Scientist: What stands out in this site is an acid: an aspartate in a loop of the target, met by an arginine of the nanobody. The target is a bacterial 1-deoxy-D-xylulose-5-phosphate synthase, an enzyme that feeds isoprenoid synthesis. Its sequence, possibly one domain of the whole, is: MTKLRDGNDVAIFGSGIMVSKALEAAKALELEGISVRVLNISTIKPLDREAVIRYASGVDAIVTAEEHTIIGGIGSAVVEALRGVSHAPVEFVGVPDTFGISAEGYGELLTHFKLTSEEVARTVRTLLKGDKK
The starting nanobody is: QVQLVESGGGLVQPGGSLRLSCAASGFTFPYIFFNWYRQVPGQGLEWVTSILNERNINYADSVKGRFTVSRDNPKSTVSLQMNSLKPEDTGVYYCMARPIGGSGNYHWGQGTQVTVSS

Computed backbone of the complex, before any changes:
């Protein structure tokens, strides 16, 4: 796991092509006064749990961003690593089935099908505002 | 206690103007980064502009040249002058304040409706 950008307000854990989208979102959010930490997760077997806890601490929102059709879910791995730890709310960007939404479990991922920097930024803003669906 | 109250929304014809105001109270010390966002029907929450001071102002491309943000620190207000309004500017406009200096507090107003329609 590699930190690519420092920031104190939000942590984004990204994999694959979504790392570049997370960095673009971080630049846009900086114009809004929101400081974004960006991590690249290249390996989830094993995932460095202590690193996840460290990089997820001290922020107000946590976002995972992945292209699911390539590699298995970093969103579930990050949530599992944070089990039993006090942490900020977590939201996911992913689920890139080109033929439609695939079943991903309990449906949180069914609402995601856009893999853009704009969607990453929108997800951050929604978490920071605290509106519930 | 921090409070933000937006005002100045309304119904206006295309090409018209509106001036939104955001009254801020309860801030005691730090520099405050203000943003305007809008909730556009069918599109979610869109960033419009940010202001820290006269030298740190940013606009979304969609509003550059038409919108002007300003602040009056003695009156604790932020204003958004919106000119040459278009139907796509329709939405609920929110003021957000972010104190600089490591607080995780993001303070949001309740929003003011702007409707641009013939």
């Amino acid at each position: 796991m590699t930190k690519l950008r420092d920031g104190n307000d939000v942590a984004i854990f990204g994999s694959g092509i979504m790392v570049s989208k997370a960095l673009e979102a971080a630049k846009a959010l900086e114009l809004e006064g929101i400081s974004v930490r960006v991590l690249n997760i290249s390996t989830i077997k094993p995932l460095d749990r202590e690193a996840v806890i460290r990089y997820a601490s001290g922020v107000d929102a946590i976002v995972t961003a992945e292209e699911h059709t390539i590699i298995g879910g970093i969103g579930s791995a990050v949530v599992e690593a944070l089990r039993g730890v006090s942490h900020a709310p977590v939201e996911f960007v992913g689920v890139p089935d080109t033929f439609g939404i695939s079943a991903e479990g309990y449906g949180e991922l069914l609402t995601h099908f856009k893999l853009t920097s704009e969607e990453v930024a929108r997800t951050v803003r929604t978490l920071l505002k605290g509106d519930k669906k | 206690q921090v409070q933000l109250v937006e005002s100045g929304g309304g119904l206006v014809q295309p090409g018209g103007s509106l001036r939104l105001s955001c009254a801020a109270s309860g801030f005691t010390f730090p520099y405050i980064f203000f943003n305007w966002y809008r909730q556009v029907p069918g599109q979610g929450l869109e960033w419009v502009t940010s202001i820290l001071n006269e030298r740190n102002i940013n606009y979304a491309d969609s509003v550059k040249g038409r919108f002007t943000v300003s602040r009056d620190n003695p009156k604790s207000t932020v204003s958004l002058q919106m000119n040459s309004l278009k139907p796509e500017d329709t939405g609920v406009y929110y003021c957000m304040a972010r104190p600089i200096g490591g607080s995780g507090n993001y303070h949001w107003g309740q929003g003011t409706q702007v409707t641009v329609s013939s």

Colleague: Both chains are numbered sequentially, so antibody numbering schemes don't apply. That acid is the target's D9, and the binder's R98, in CDR3, forms a salt bridge with it. Nearby, Y106 of CDR3 touches the target's D9, D60 and L128. In CDR1, F33 and N35 sit against the target's E32, while the framework residues L45, Y94 and W108 lie along its K129. Everything here, structures and outcomes alike, is computed: each effect comes from comparing how a structure prediction model scores the interfaces, not from a measurement.

Scientist: Start in CDR1. Quick sanity check on F33H: gain, loss, or wash?

Colleague: Loss, probably, in the predictions. F33 lies against the target's E32 and G33, and H33 still does. What disappears is a neighbor's contact, the hydrogen bond from R98 to the backbone of G33. Histidine is smaller and more polar than phenylalanine, which may suit this spot less well. F33 stays.

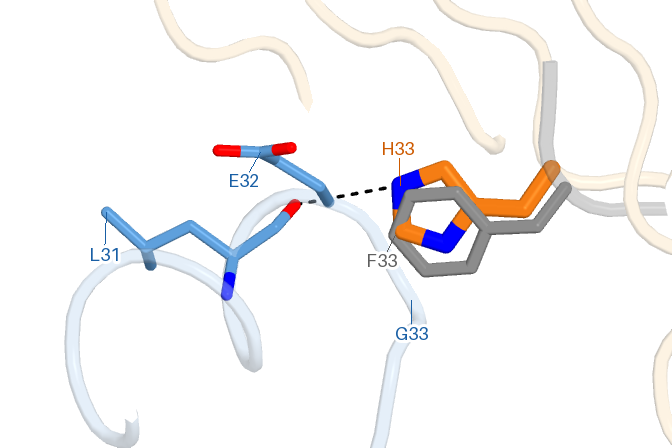
Close-up of F33H, with the old side chain in gray, the new one in orange and the target's L31, E32 and G33 in blue. Throughout, dashed lines are the polar contacts of just the one model drawn; the text follows the consensus of the predictions, so the two can differ.

Scientist: Now the residue facing D9. Were the binder to carry R98K, how would it fare against the target relative to the parent sequence?

Colleague: Likely better, by prediction. K98 keeps both the salt bridge with the target's D9 and the hydrogen bond to the backbone of G33, and it also rests against G33. Elsewhere in CDR3, the backbone of G104 gains a hydrogen bond to the target's D60. The positive charge that D9 calls for is retained, and the extra contacts may account for the gain. R98K joins the parent sequence.

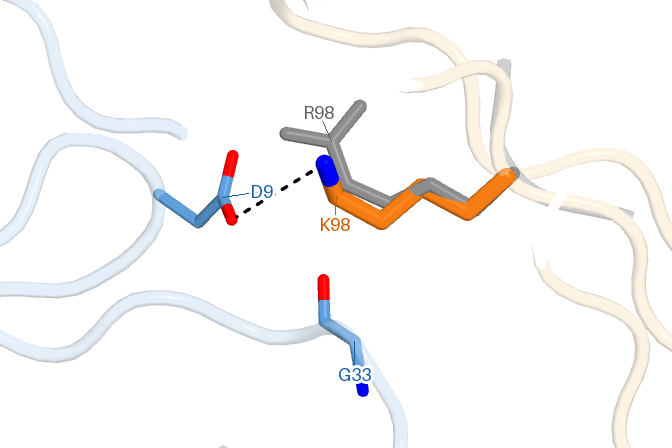
Close-up of R98K beside the target's D9 and G33.

Scientist: Next, Y106, also in CDR3. Should I prioritize Y106P when choosing which binders to make?

Colleague: No, deprioritize it; predicted binding falls. In the parent sequence, Y106 hydrogen-bonds to the target's D9 and D60 and also packs against L128. P106 keeps only a slight touch on D60. The G104 hydrogen bond to D60 goes too, as does the contact of N58 with the target's L31, while M96 picks up I34. Proline is small and has no aromatic ring, so it probably can't fill tyrosine's place. Y106 stays.

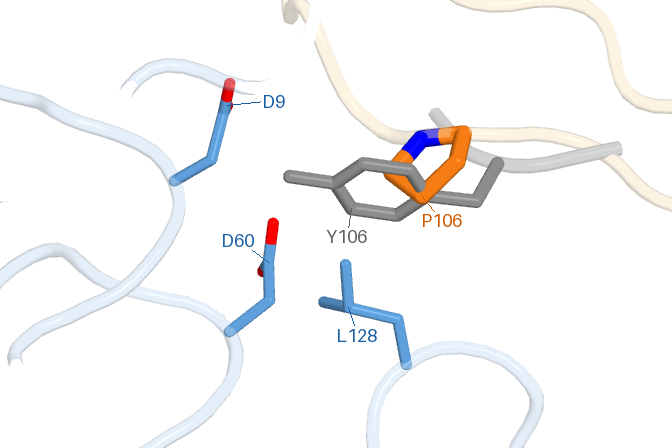
Close-up of Y106P with the target's D9, D60 and L128.

Scientist: Perhaps a polar side chain does better there. Does Y106Q compromise recognition of the target?

Colleague: Yes, predicted recognition is compromised. Q106 still reaches the target's L128 but loses D9 and D60, and K98 gives up its hydrogen bond to the backbone of G33. W47 gains a contact with the target's R125, which doesn't appear to compensate. Glutamine is polar but lacks the broad ring, and that is the likely weakness. The parent sequence is unchanged.

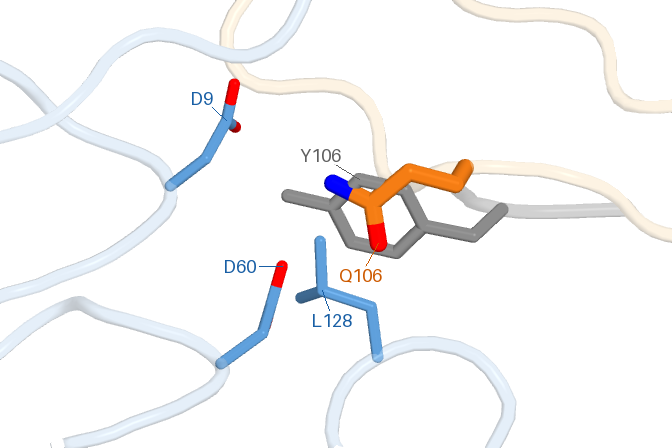
Close-up of Y106Q with the target's D9, D60 and L128.

Scientist: Back to CDR1. Quick sanity check on F33Y: gain, loss, or wash?

Colleague: Wash, as modelled. Y33 rests on the target's E32 and G33 just as F33 does. The aromatic ring is kept, and the added hydroxyl brings no new contact, which fits a level result. With nothing gained, F33 remains.

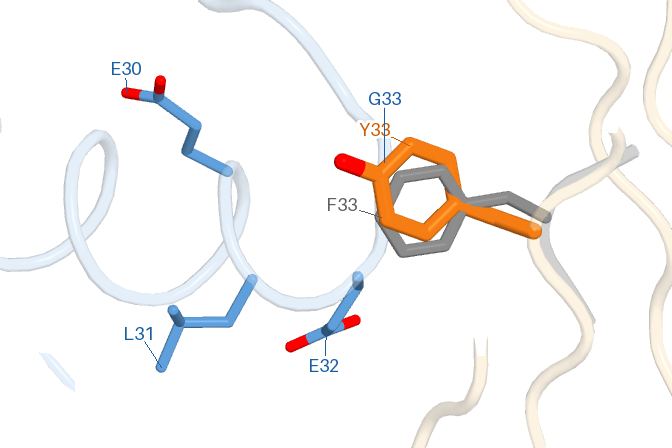
Close-up of F33Y with the target's E30, L31, E32 and G33.

Scientist: Were the binder to carry K98T, how would it fare against the target relative to the parent sequence?

Colleague: Likely far worse, according to the predictions. K98 supplies the salt bridge with D9 and two kinds of contact with G33. Threonine is short and uncharged, so it can't form that salt bridge, and the model no longer settles on a reliable placement for the nanobody. Losing the charge opposite D9 is the plausible reason. K98 stays.

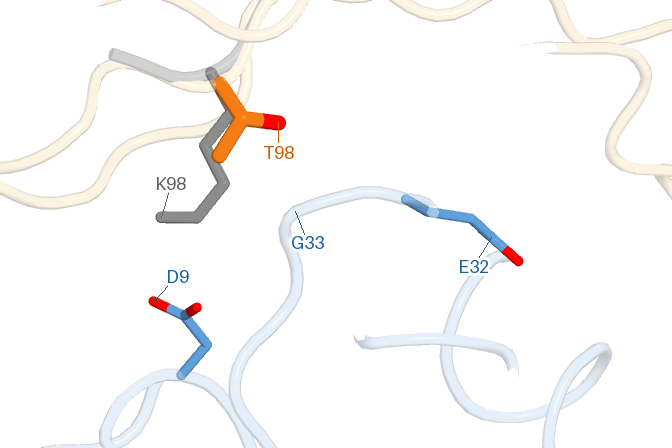
Close-up of K98T, laid onto the earlier design's pose, with the target's D9, E32 and G33.

Scientist: And N35, deeper in CDR1? Should I prioritize N35Y when choosing which binders to make?

Colleague: No, deprioritize it; predicted binding falls a long way. The side chain of N35 hydrogen-bonds to the backbone of the target's E32 and packs against that residue. With Y35 the model loses confidence in the whole arrangement, so there are no new contacts to read. Tyrosine is much bulkier than asparagine, and crowding is a reasonable guess. N35 is kept.

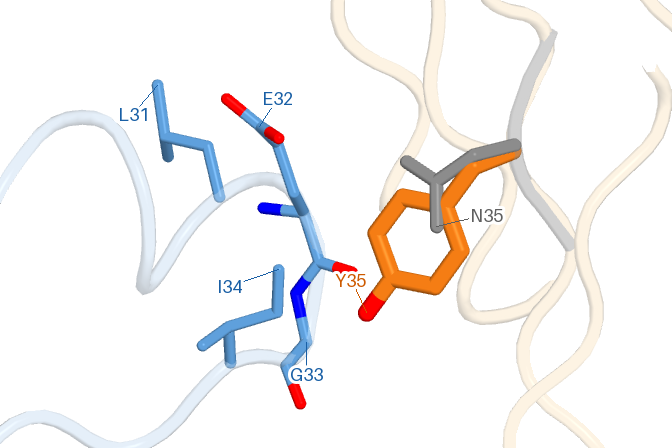
Close-up of N35Y, laid onto the earlier design's pose, with the target's L31, E32, G33 and I34.

Scientist: N58 in CDR2 looks like a gentler case. Does N58Q compromise recognition of the target?

Colleague: Yes, and severely, if the predictions hold. N58 packs against the target's L31, its only listed contact. Glutamine carries the same amide on a slightly longer chain, yet the predicted pose becomes unreliable. The contacts don't explain so large a drop from so small a change. N58 stays.

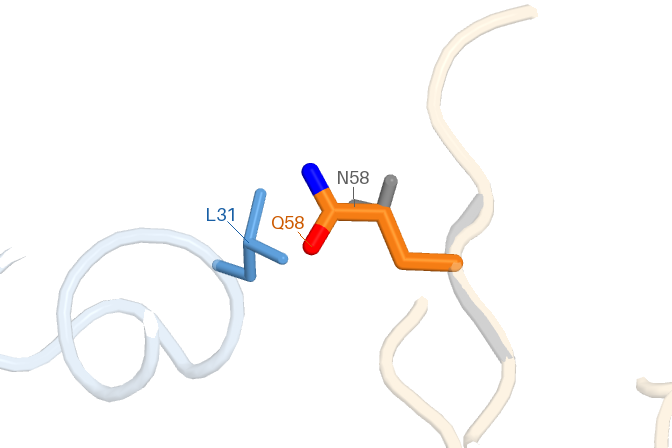
Close-up of N58Q, laid onto the earlier design's pose, with the target's L31.

Scientist: Return to position 106. Quick sanity check on Y106N: gain, loss, or wash?

Colleague: Loss, and a large one in the predictions. N106 retains only a faint contact with the target's L128; D9 and D60 are out of its reach. K98 loses both its hydrogen bond to G33 and its packing there, and G104 loses its hydrogen bond to D60. Asparagine is smaller still than glutamine and has no ring, so too little side chain is the likely problem. Y106 holds its place.

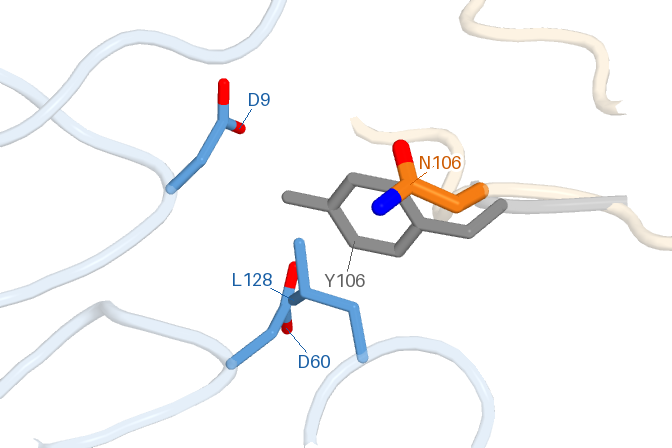
Close-up of Y106N with the target's D9, D60 and L128.

Scientist: Now two edits at once. Were the binder to carry N35R/G104T, how would it fare against the target relative to the parent sequence?

Colleague: Likely far worse, as computed, with no dependable pose. N35 had its hydrogen bond to the backbone of E32, and G104 had its backbone hydrogen bond to D60. Arginine is far larger than asparagine, which may hurt as tyrosine did there, but the pair can't show how much each edit contributes. Neither is carried forward.

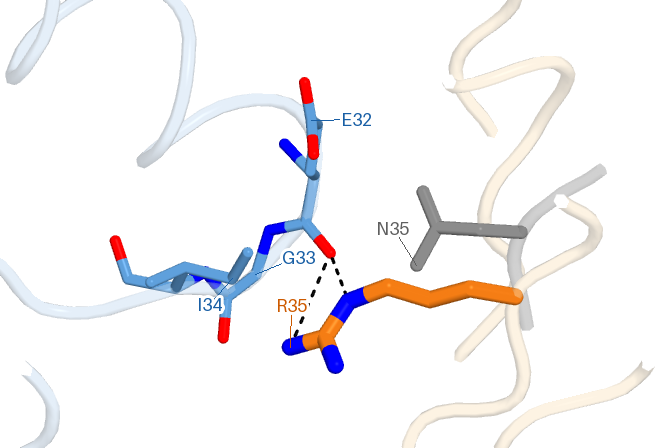
Close-up of N35R, from the N35R/G104T pair, with the target's E32, G33 and I34.

Scientist: Should I prioritize K98Y/Y106I when choosing which binders to make?

Colleague: No, deprioritize it; predicted binding falls steeply, and the pose can't be trusted. K98Y removes the positive charge that pairs with D9, while Y106I swaps an aromatic side chain for a smaller aliphatic one. Either could do harm, and the blame can't be divided between them. Both original residues stay.

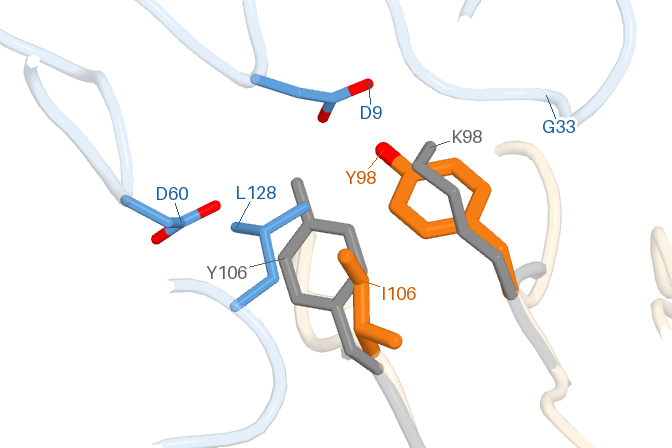
Close-up of K98Y/Y106I, laid onto the earlier design's pose, with the target's D9, G33, D60 and L128.

Scientist: Does N58R/G104V compromise recognition of the target?

Colleague: Yes, predicted recognition is badly compromised, again without a trustworthy pose. N58 gives up its place against L31 to a much larger, charged side chain, and G104 gains a branched one. Bulk at either position may be at fault, but the pair doesn't say which. The parent sequence keeps N58 and G104.

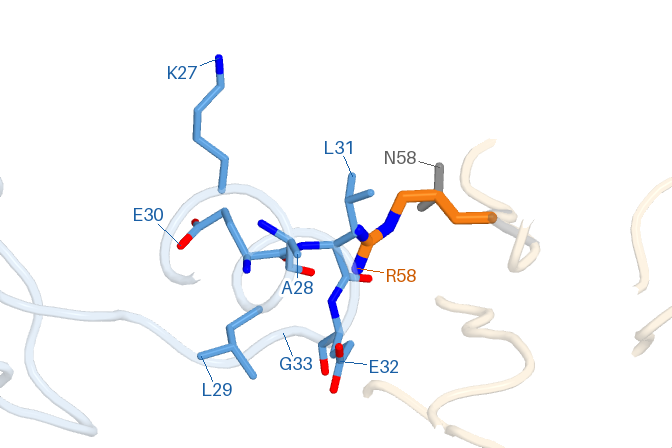
Close-up of N58R/G104V, laid onto the earlier design's pose, with the target's K27, A28, L29, E30, L31, E32 and G33.

Scientist: Then take position 104 alone. Quick sanity check on G104E: gain, loss, or wash?

Colleague: Loss, by prediction. The backbone of G104 hydrogen-bonds to the target's D60, whereas E104 makes no lasting contact with the target at all. Bringing a negative charge toward an aspartate invites repulsion, which is a likely reason. G104 remains.

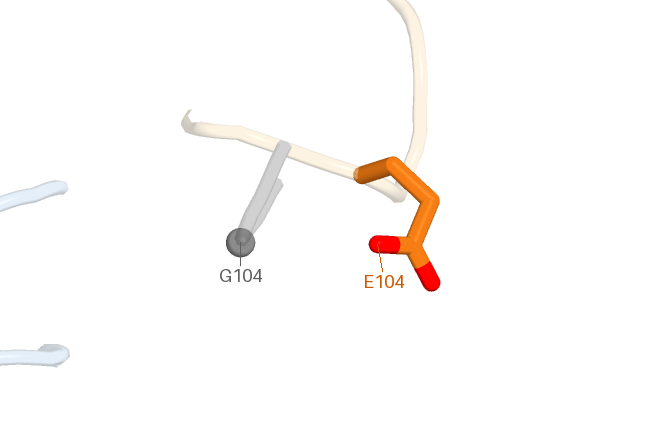
Close-up of G104E, with the old binder laid onto the new pose and no target residue near enough to be drawn.

Scientist: What about removing only the hydroxyl at 106? Were the binder to carry Y106F, how would it fare against the target relative to the parent sequence?

Colleague: Likely better, in the model's estimate. F106 gives up the hydrogen bonds to D9 and D60 but still packs against both, keeps L128 and adds the target's I34. K98 loses its contacts with G33, though not its salt bridge with D9. The ring's nonpolar surface seems to matter more here than the hydroxyl. Y106F joins R98K in the parent sequence.

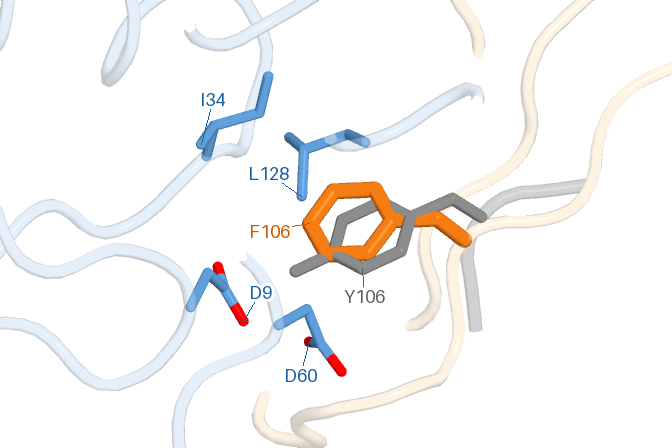
Close-up of Y106F with the target's D9, I34, D60 and L128.

Scientist: Should I prioritize R55G/N105R, one edit in CDR2 and one in CDR3, when choosing which binders to make?

Colleague: Yes, prioritize it; predicted binding rises. Position 55 has no steady contact with the target before or after. N105 had none either, but R105 forms a salt bridge with the target's D60. Opposite charges make N105R the likelier source of the gain, though the two edits aren't separated. Both are carried forward.

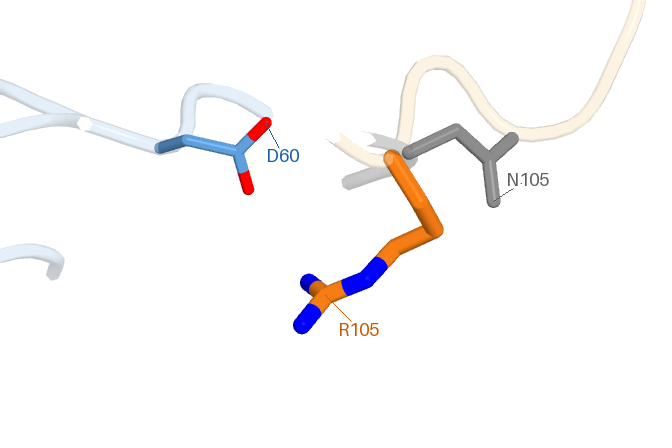
Close-up of N105R, from the R55G/N105R pair, with the target's D60.

Scientist: So where does that leave the best design?

Colleague: It carries R98K, Y106F, R55G and N105R, and is predicted to be far better than the starting nanobody, with a confident modelled interface. Its sequence is: QVQLVESGGGLVQPGGSLRLSCAASGFTFPYIFFNWYRQVPGQGLEWVTSILNEGNINYADSVKGRFTVSRDNPKSTVSLQMNSLKPEDTGVYYCMAKPIGGSGRFHWGQGTQVTVSS

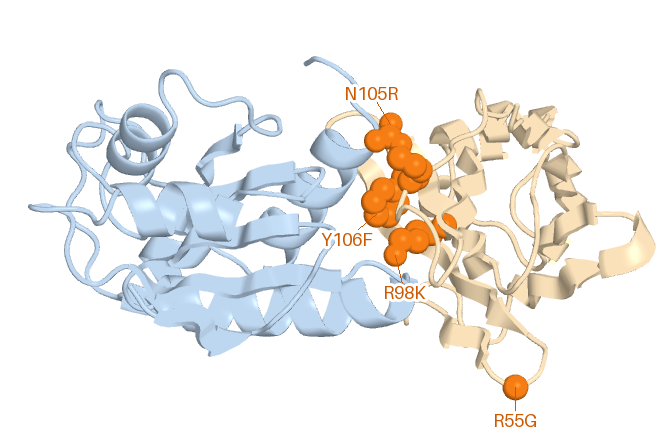
The whole final complex, with the target in pale blue, the binder in pale orange and the side chains that differ from the start as orange spheres.

Scientist: What does this target want from a binder, then?

Colleague: The predictions favor positive charge facing its acids. At 98, lysine does better than arginine opposite D9, and uncharged threonine does far worse. Arginine at 105 appears to suit D60, with the caveat that it arrived alongside R55G.

At 106 they favor a flat aromatic side chain, phenylalanine over tyrosine; proline, glutamine and asparagine all fall short. At 33 an aromatic ring also serves, with phenylalanine and tyrosine level and histidine probably worse.

Scientist: And what should a designer avoid?

Colleague: Bulk at 35, where asparagine holds the backbone of E32 and tyrosine fares far worse. Asparagine at 58 is also best left alone, since even glutamine is predicted to be costly, for reasons the contacts don't reveal. At 104 glycine is favored and an acid is disfavored; threonine and valine were only seen beside other edits, so their own effects stay open. Y37, L45, W47, S50, Y94 and W108 also touch the target, but with no edits there, their importance is untested even in the model.